# A nanobody against thiol reductase thioredoxin

How can a binder hold a surface where aromatic rings, opposite charges and exposed backbone lie side by side? This site on thiol reductase thioredoxin presents Trp51 and Phe84, the charged neighbours Asp81 and Arg82, and a loop running from Arg93 to Val95. A partner must cover the rings while satisfying the polar groups it takes away from water.

Target sequence: MYWKFIHLELKSMTGIKGVWIRDVMELNEENFDREVIRSKIPVFVFFWASWCTACKRTQEMVKKLDGEYSEKMKIHSLNVDRNFTISERYNIRGVPTFIVFVDGSETKREIGAKSKKQLEEMISEFV

Starting nanobody: DVQLVESGGGSVQAGGSLRLSCAASGRTSSILEVAWFRQAPGKEREFVVAILWRSGGASYADSVKGRFTISVDNAKDTVYLQMNSLKPEDTAVYYCAATVSLGSSSPFRRYWGLGTQVTVSS

Computed backbone of the complex, before any changes:
């Protein structure tokens, strides 16, 4: 759910009411064009796989970034095993991989585990 | 490098069962995950199921949950796919794929078998 004008009360694992905490959108073959290619704002995509141990910690960092930057940047994830065609299109040969798209074009790519600060630095030049 | 040989494909009537095998050889100690993909005529190759090589943790596509079971025998470097309650829409070439670590943390390569045909008739 990607709207800026209405805040929904979300039930989280912590039970905190009135805080927007949710998993980032998982991209797939059905929504990639709409959410990435035709996006009017920059899109940060976290590419991951279930066999990737560093990806677990990274997923928590990406959720926090989404909460902090959602008005200025779309923040999404994509499972490379479940989205074979997209992962091949962008030549994903390592995970985690982070790509920023601007006007539907890949503009920056980082490969390998990163700290939250490193990811913030990557994002900050586009917001 | 890793070599993969699938076996166990064939023809079965709807509601039947088949068991696929994927035997791995070569650099098998570097395998992270083995997955089954399938491709029906005129369709793109799609994910079916994957298993973590060392831990045995499995992940299934929604379309096969409850009907398919994957397992690994690390003594034989072989993955098995038990397919029960088969439907005509399960008809496809099934490909075994291994994701192999090329070093620490990031780079990987995927190796593919040649595939085995599964045909489910009504």
């Amino acid at each position: 759910m990607y709207w800026k004008f209405i805040h929904l009360e979300l039930k989280s694992m912590t039970g905190i009411k009135g805080v927007w905490i949710r998993d980032v959108m998982e991209l797939n073959e059905e929504n990639f064009d709409r959410e990435v290619i035709r996006s009017k704002i920059p899109v940060f995509v976290f590419f991951w796989a279930s066999w990737c141990t560093a990806c677990k910690r990274t997923q928590e960092m990406v959720k926090k970034l989404d909460g902090e930057y959602s008005e200025k940047m779309k923040i999404h994830s994509l499972n490379v095993d479940r989205n074979f065609t997209i992962s091949e299109r962008y030549n994903i040969r390592g995970v985690p991989t982070f790509i920023v798209f601007v006007d539907g074009s890949e503009t920056k790519r980082e490969i390998g585990a990163k700290s939250k600060k490193q990811l913030e630095e990557m994002i900050s030049e586009f917001v | 490098d890793v070599q993969l040989v699938e076996s166990g494909g064939g023809s079965v009537q709807a509601g039947g069962s088949l068991r696929l095998s994927c035997a791995a050889s070569g650099r098998t100690s570097s395998i992270l995950e083995v997955a089954w993909f399938r491709q029906a005529p005129g369709k793109e190759r799609e994910f079916v199921v994957a298993i973590l090589w060392r831990s045995g943790g499995a992940s299934y596509a929604d379309s096969v949950k409850g009907r398919f079971t994957i397992s690994v025998d690390n003594a034989k470097d072989t993955v098995y796919l038990q397919m029960n309650s088969l439907k005509p829409e399960d008809t496809a070439v099934y490909y075994c794929a291994a994701t192999v670590s090329l070093g620490s943390s990031s780079p990987f390569r995927r190796y593919w078998g040649l595939g085995t045909q599964v045909t489910v008739s009504s």

Residues are numbered sequentially along each chain, without an antibody numbering scheme. All structures and outcomes here are computed, and no experiment supports them. Each mutant is built from and compared with the reference, the best design up to that point.

## CDR3 and the surface around target Trp51

The first mutant changes threonine 99 to tryptophan and serine 105 to methionine, and it ranks lower. In the reference, binder Thr99 rests against target Trp51, while Ser105 only grazes target Val95. The mutant has no reliable placement. A large ring may crowd Trp51, although the two CDR3 substitutions cannot be separated.

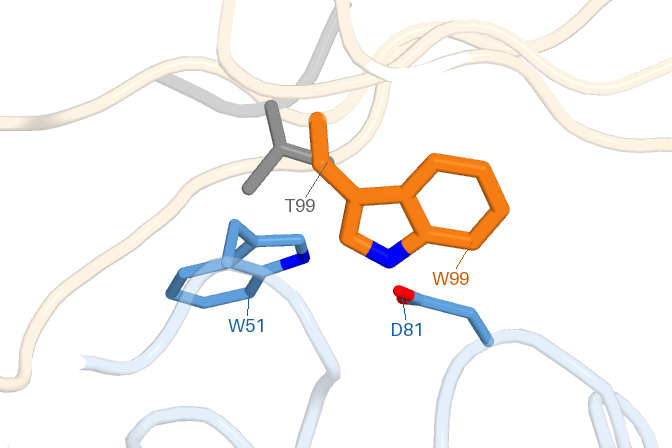
Threonine 99 to tryptophan near target Trp51 and Asp81, with the old side chain gray, the new one orange and target residues blue. The close-ups each come from a single predicted structure, whose polar contacts are dashed; some don't hold up in repeat predictions, and the text doesn't count them.

Changing threonine 99 to serine, serine 105 to phenylalanine, proline 107 to aspartate and arginine 110 to histidine brings a large predicted loss. The complex cannot be modelled with confidence. Binder Arg110 forms a salt bridge with target Asp81 in the reference, and histidine, shorter and mostly neutral, is unlikely to replace it.

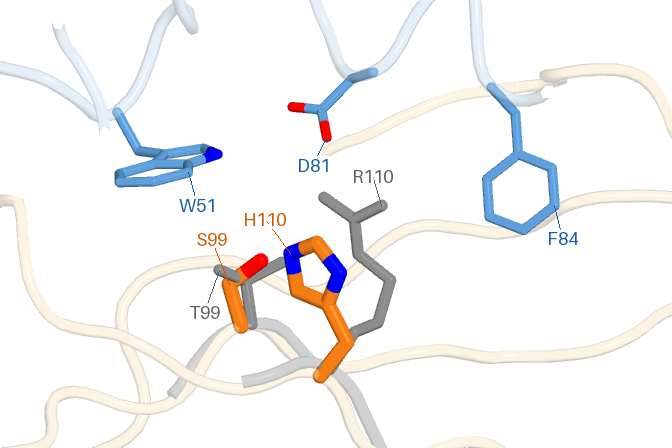
Arginine 110 to histidine and threonine 99 to serine, laid onto the reference pose near target Trp51, Asp81 and Phe84.

A related mutant takes threonine 99 to serine, serine 105 to phenylalanine, proline 107 to serine and arginine 110 to histidine. It ranks far lower, again without a dependable pose. The added negative charge at binder position 107 therefore cannot be the whole explanation for the previous loss.

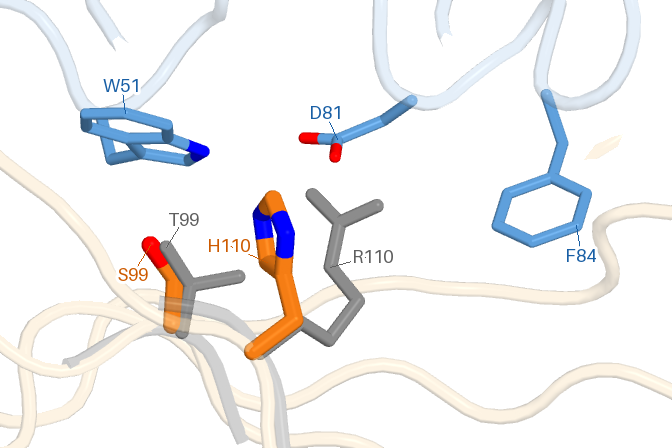
Arginine 110 to histidine and threonine 99 to serine, overlaid on the reference pose beside target Trp51, Asp81 and Phe84.

For glutamate 33 to glutamine, leucine 52 to valine, serine 59 to valine and proline 107 to serine, the predicted effect is negative. Neutralizing CDR1 Glu33 should ease repulsion from target Asp81. In CDR2, however, valine shortens the side chain touching target Trp51 and cannot reproduce Ser59's hydrogen bond to target Arg82. No trustworthy pose shows which matters.

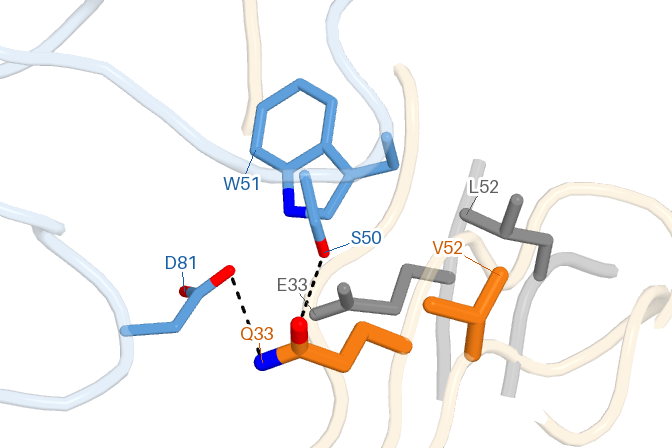
Glutamate 33 to glutamine and leucine 52 to valine, with target Ser50, Trp51 and Asp81.

Combining leucine 32 to valine, serine 106 to tryptophan, phenylalanine 108 to lysine and arginine 110 to tyrosine is predicted to diminish binding greatly. In the reference, binder Phe108 spans target Trp51 and the Arg93 to Val95 loop. Lysine puts a charge in place of that ring, while tyrosine forfeits the salt bridge to target Asp81. Either could explain why the placement becomes uncertain.

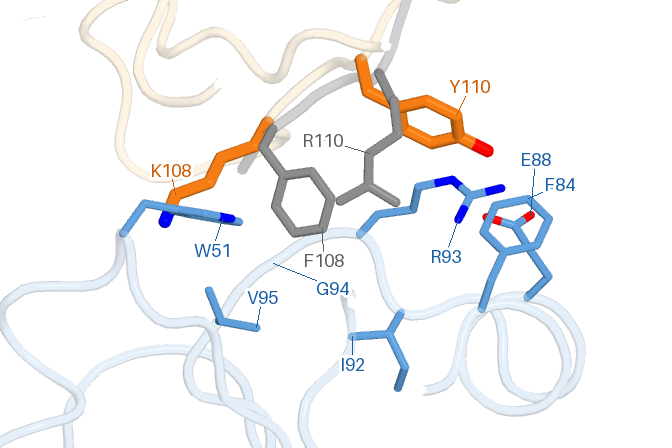
Phenylalanine 108 to lysine and arginine 110 to tyrosine, laid onto the reference pose near target Trp51, Phe84 and Ile92 to Val95.

## CDR3 along the target's Arg93 to Val95 loop

With proline 107 to leucine, the predicted effect is positive. Binder Pro107 only brushes target Arg93 and Gly94; leucine does the same and also just reaches target Ile111. Further off, framework Glu44, Arg45 and Phe47 gain contacts with target Thr85, Phe84 and Asp81, respectively. Releasing proline's backbone constraint may let the whole nanobody settle more closely. This mutant becomes the reference.

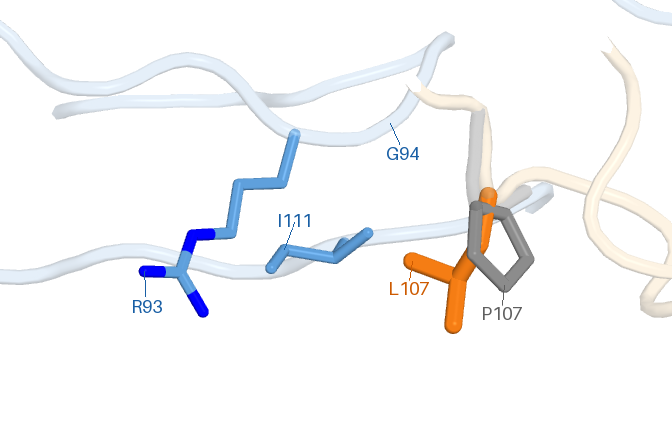
Proline 107 to leucine, with target Arg93, Gly94 and Ile111.

Substituting leucine 32 to isoleucine, threonine 99 to isoleucine, serine 106 to proline and arginine 110 to histidine gives a design that ranks much lower. Its pose is unresolved. Proline lacks an amide hydrogen and could disturb the backbone pairing of binder residue 106 with target Val95, and the arginine that meets target Asp81 is again missing.

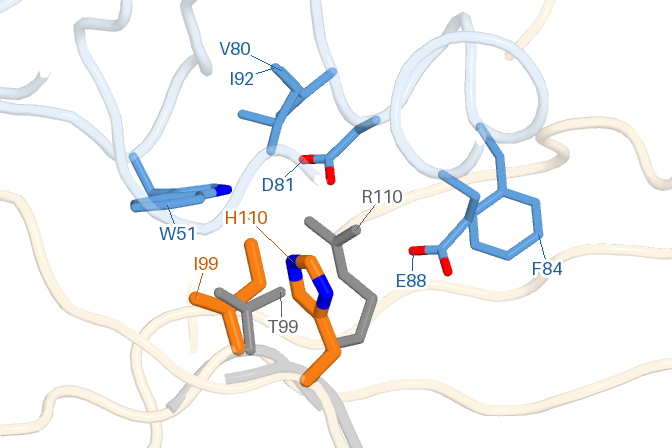
Arginine 110 to histidine and threonine 99 to isoleucine, laid onto the reference pose near target Trp51, Asp81 and Phe84.

Leucine 52 to tyrosine, serine 105 to aspartate, serine 106 to lysine and phenylalanine 108 to methionine together yield a predicted loss. The nanobody shifts: its Met108 now pairs with the backbone of target Val95 instead of Arg93, and its Asp105 with that of target Ala113. Binder residues 32, 33 and 52 all leave target Trp51, and Lys106 lands near the like charge of target Arg57. The new contacts apparently do not repay these costs.

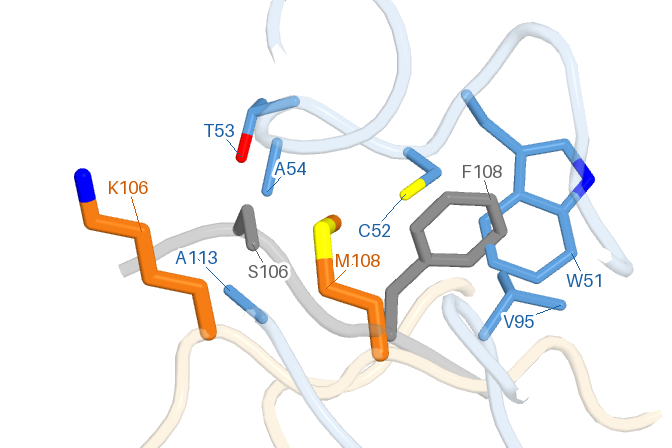
Phenylalanine 108 to methionine and serine 106 to lysine near target Trp51 to Ala54 and Val95, with the old binder laid onto the new pose.

## The CDR loops between target Trp51 and Val95

The single substitution of leucine 32 to phenylalanine ranks far lower. Binder Leu32 lies against target Trp51, where another ring might seem a natural partner, yet no convincing complex emerges. The rigid ring may not fit the reference arrangement.

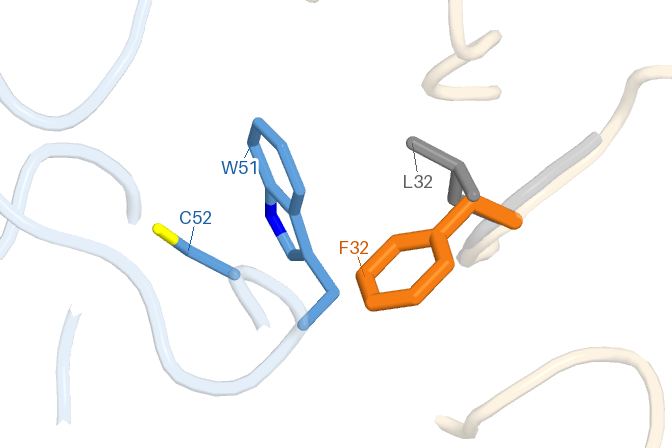
Leucine 32 to phenylalanine, laid onto the reference pose beside target Trp51 and Cys52.

For serine 105 to glycine with serine 106 to glycine, the predicted effect is strongly negative. The pose becomes unreliable, and the old contacts do not explain why: binder Ser105 hardly touches the target, and Ser106 bonds to target Val95 through backbone atoms that glycine also has.

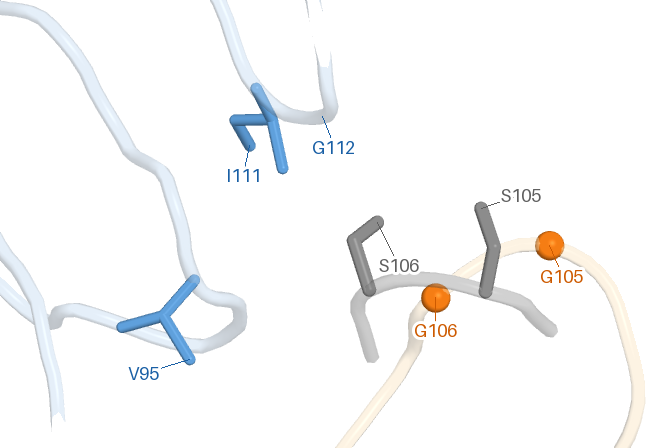
Serines 105 and 106 to glycine, laid onto the reference pose near target Val95, Ile111 and Gly112.

Threonine 99 to serine with serine 106 to asparagine leaves the ranking essentially unchanged. Binder Asn106 keeps the backbone bond to target Val95, and Ser99 trades contact with target Trp51 for a hydrogen bond to Asp81. Binder Phe108 reaches target Val80, but framework Glu44 loses target Thr85. Gains and losses seem to cancel, and the reference stays.

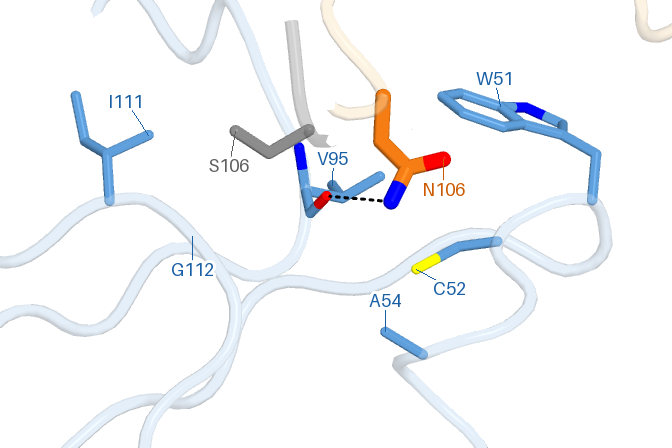
Serine 106 to asparagine, with target Trp51, Ala54, Val95 and Ile111.

## The CDR loops and the surface around target Asp81 and Arg82

On its own, serine 59 to glutamine is predicted to diminish binding. Binder Ser59 hydrogen-bonds to target Arg82, whereas the longer glutamine bonds to target Ser50 instead. In this setting, the exchange of partners appears unfavorable.

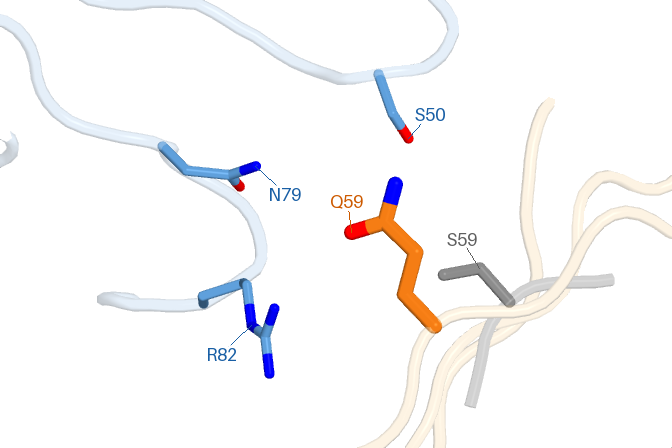
Serine 59 to glutamine, with target Ser50, Asn79 and Arg82.

A mutant with leucine 32 to tyrosine, leucine 52 to methionine, serine 59 to lysine and leucine 107 to tyrosine ranks about level with the reference. The pose shifts, and binder Tyr107 hydrogen-bonds to the backbone of target Gly94 while lying against Val95, Ile111 and Gly112. Binder Met52 and Lys59 make no lasting contact, and Tyr32 only skims target Trp51. A ring at position 32 is thus tolerated in this altered pose, but the mutant is not carried forward.

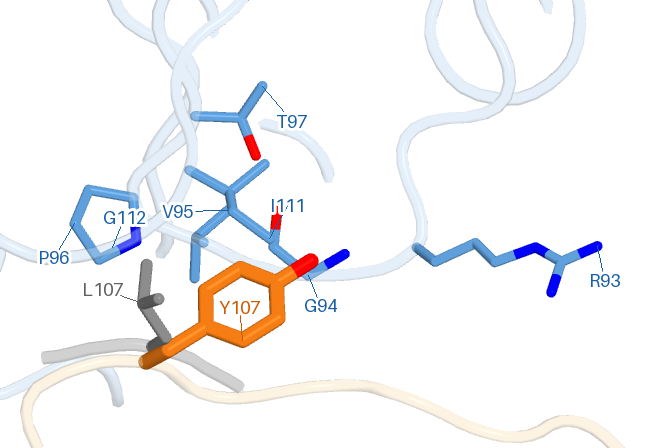
Leucine 107 to tyrosine near target Arg93 to Thr97, Ile111 and Gly112, with the old binder laid onto the new pose.

Together, leucine 32 to asparagine, alanine 35 to glutamate, serine 59 to glutamine and threonine 99 to serine give a predicted gain. Binder Asn32 and Ser99 preserve contact with target Trp51, and Ser99 also hydrogen-bonds to target Asp81. This time Gln59 bonds to target Arg82, which also gains a salt bridge from binder Glu33. This polar network may outweigh placing binder Glu35 near the like charge of Asp81 and losing the framework contact with target Thr85. No single substitution can take the credit, and all four enter the reference.

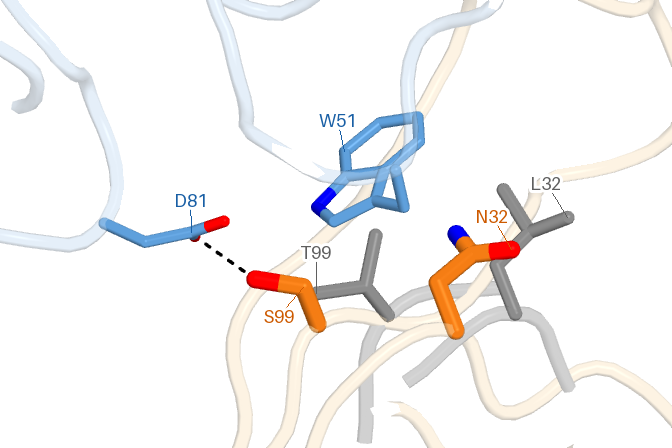
Threonine 99 to serine and leucine 32 to asparagine, with target Trp51 and Asp81.

On this background, serine 105 to glycine and serine 106 to glycine are predicted to boost binding. Binder Gly106 retains the backbone bond to target Val95, and position 105 stays clear of the target. Binder Arg110 loses some close contact with target Asp81 but keeps its salt bridge. The contacts do not account for the gain. Since the same pair was costly earlier, its effect evidently depends on the surrounding sequence. Both glycines are kept.

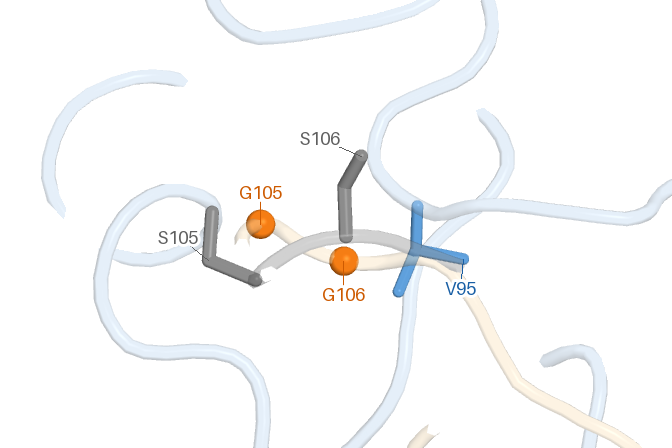
Serines 105 and 106 to glycine, with target Val95.

## What this target asks of a binder

That last mutant is the best design overall. It ranks far higher than the start, and its interface is predicted with confidence. It carries Asn32, Glu35, Gln59, Ser99, Gly105, Gly106 and Leu107.

Final nanobody: DVQLVESGGGSVQAGGSLRLSCAASGRTSSINEVEWFRQAPGKEREFVVAILWRSGGAQYADSVKGRFTISVDNAKDTVYLQMNSLKPEDTAVYYCAASVSLGSGGLFRRYWGLGTQVTVSS

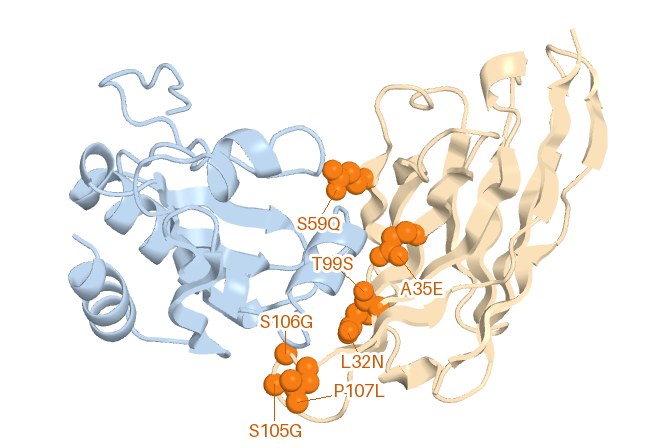
The whole final complex, with the target pale blue, the binder pale orange and side chains that differ from the start as orange spheres.

The predictions favor surrounding target Trp51 with binder Phe108, Leu52 and modestly sized residues at 32 and 99, while framework Phe37, Arg45 and Trp112 cover target Phe84. Target Asp81 suits a positive charge at binder position 110 and a small hydrogen-bond donor at 99. Target Arg82 suits an acid at 33 and a hydrogen-bond acceptor at 59. Binder residues 106 and 108 pair with the backbone of target Val95 and Arg93, and between them leucine is favored over proline at 107.

The predictions discourage phenylalanine at binder position 32 and, less directly, bulk at 99 or replacement of Phe108 or Arg110, changes seen only in combination. Glutamine at 59 and the glycines at 105 and 106 should not be transplanted blindly, since each appears in both a predicted loss and a predicted gain.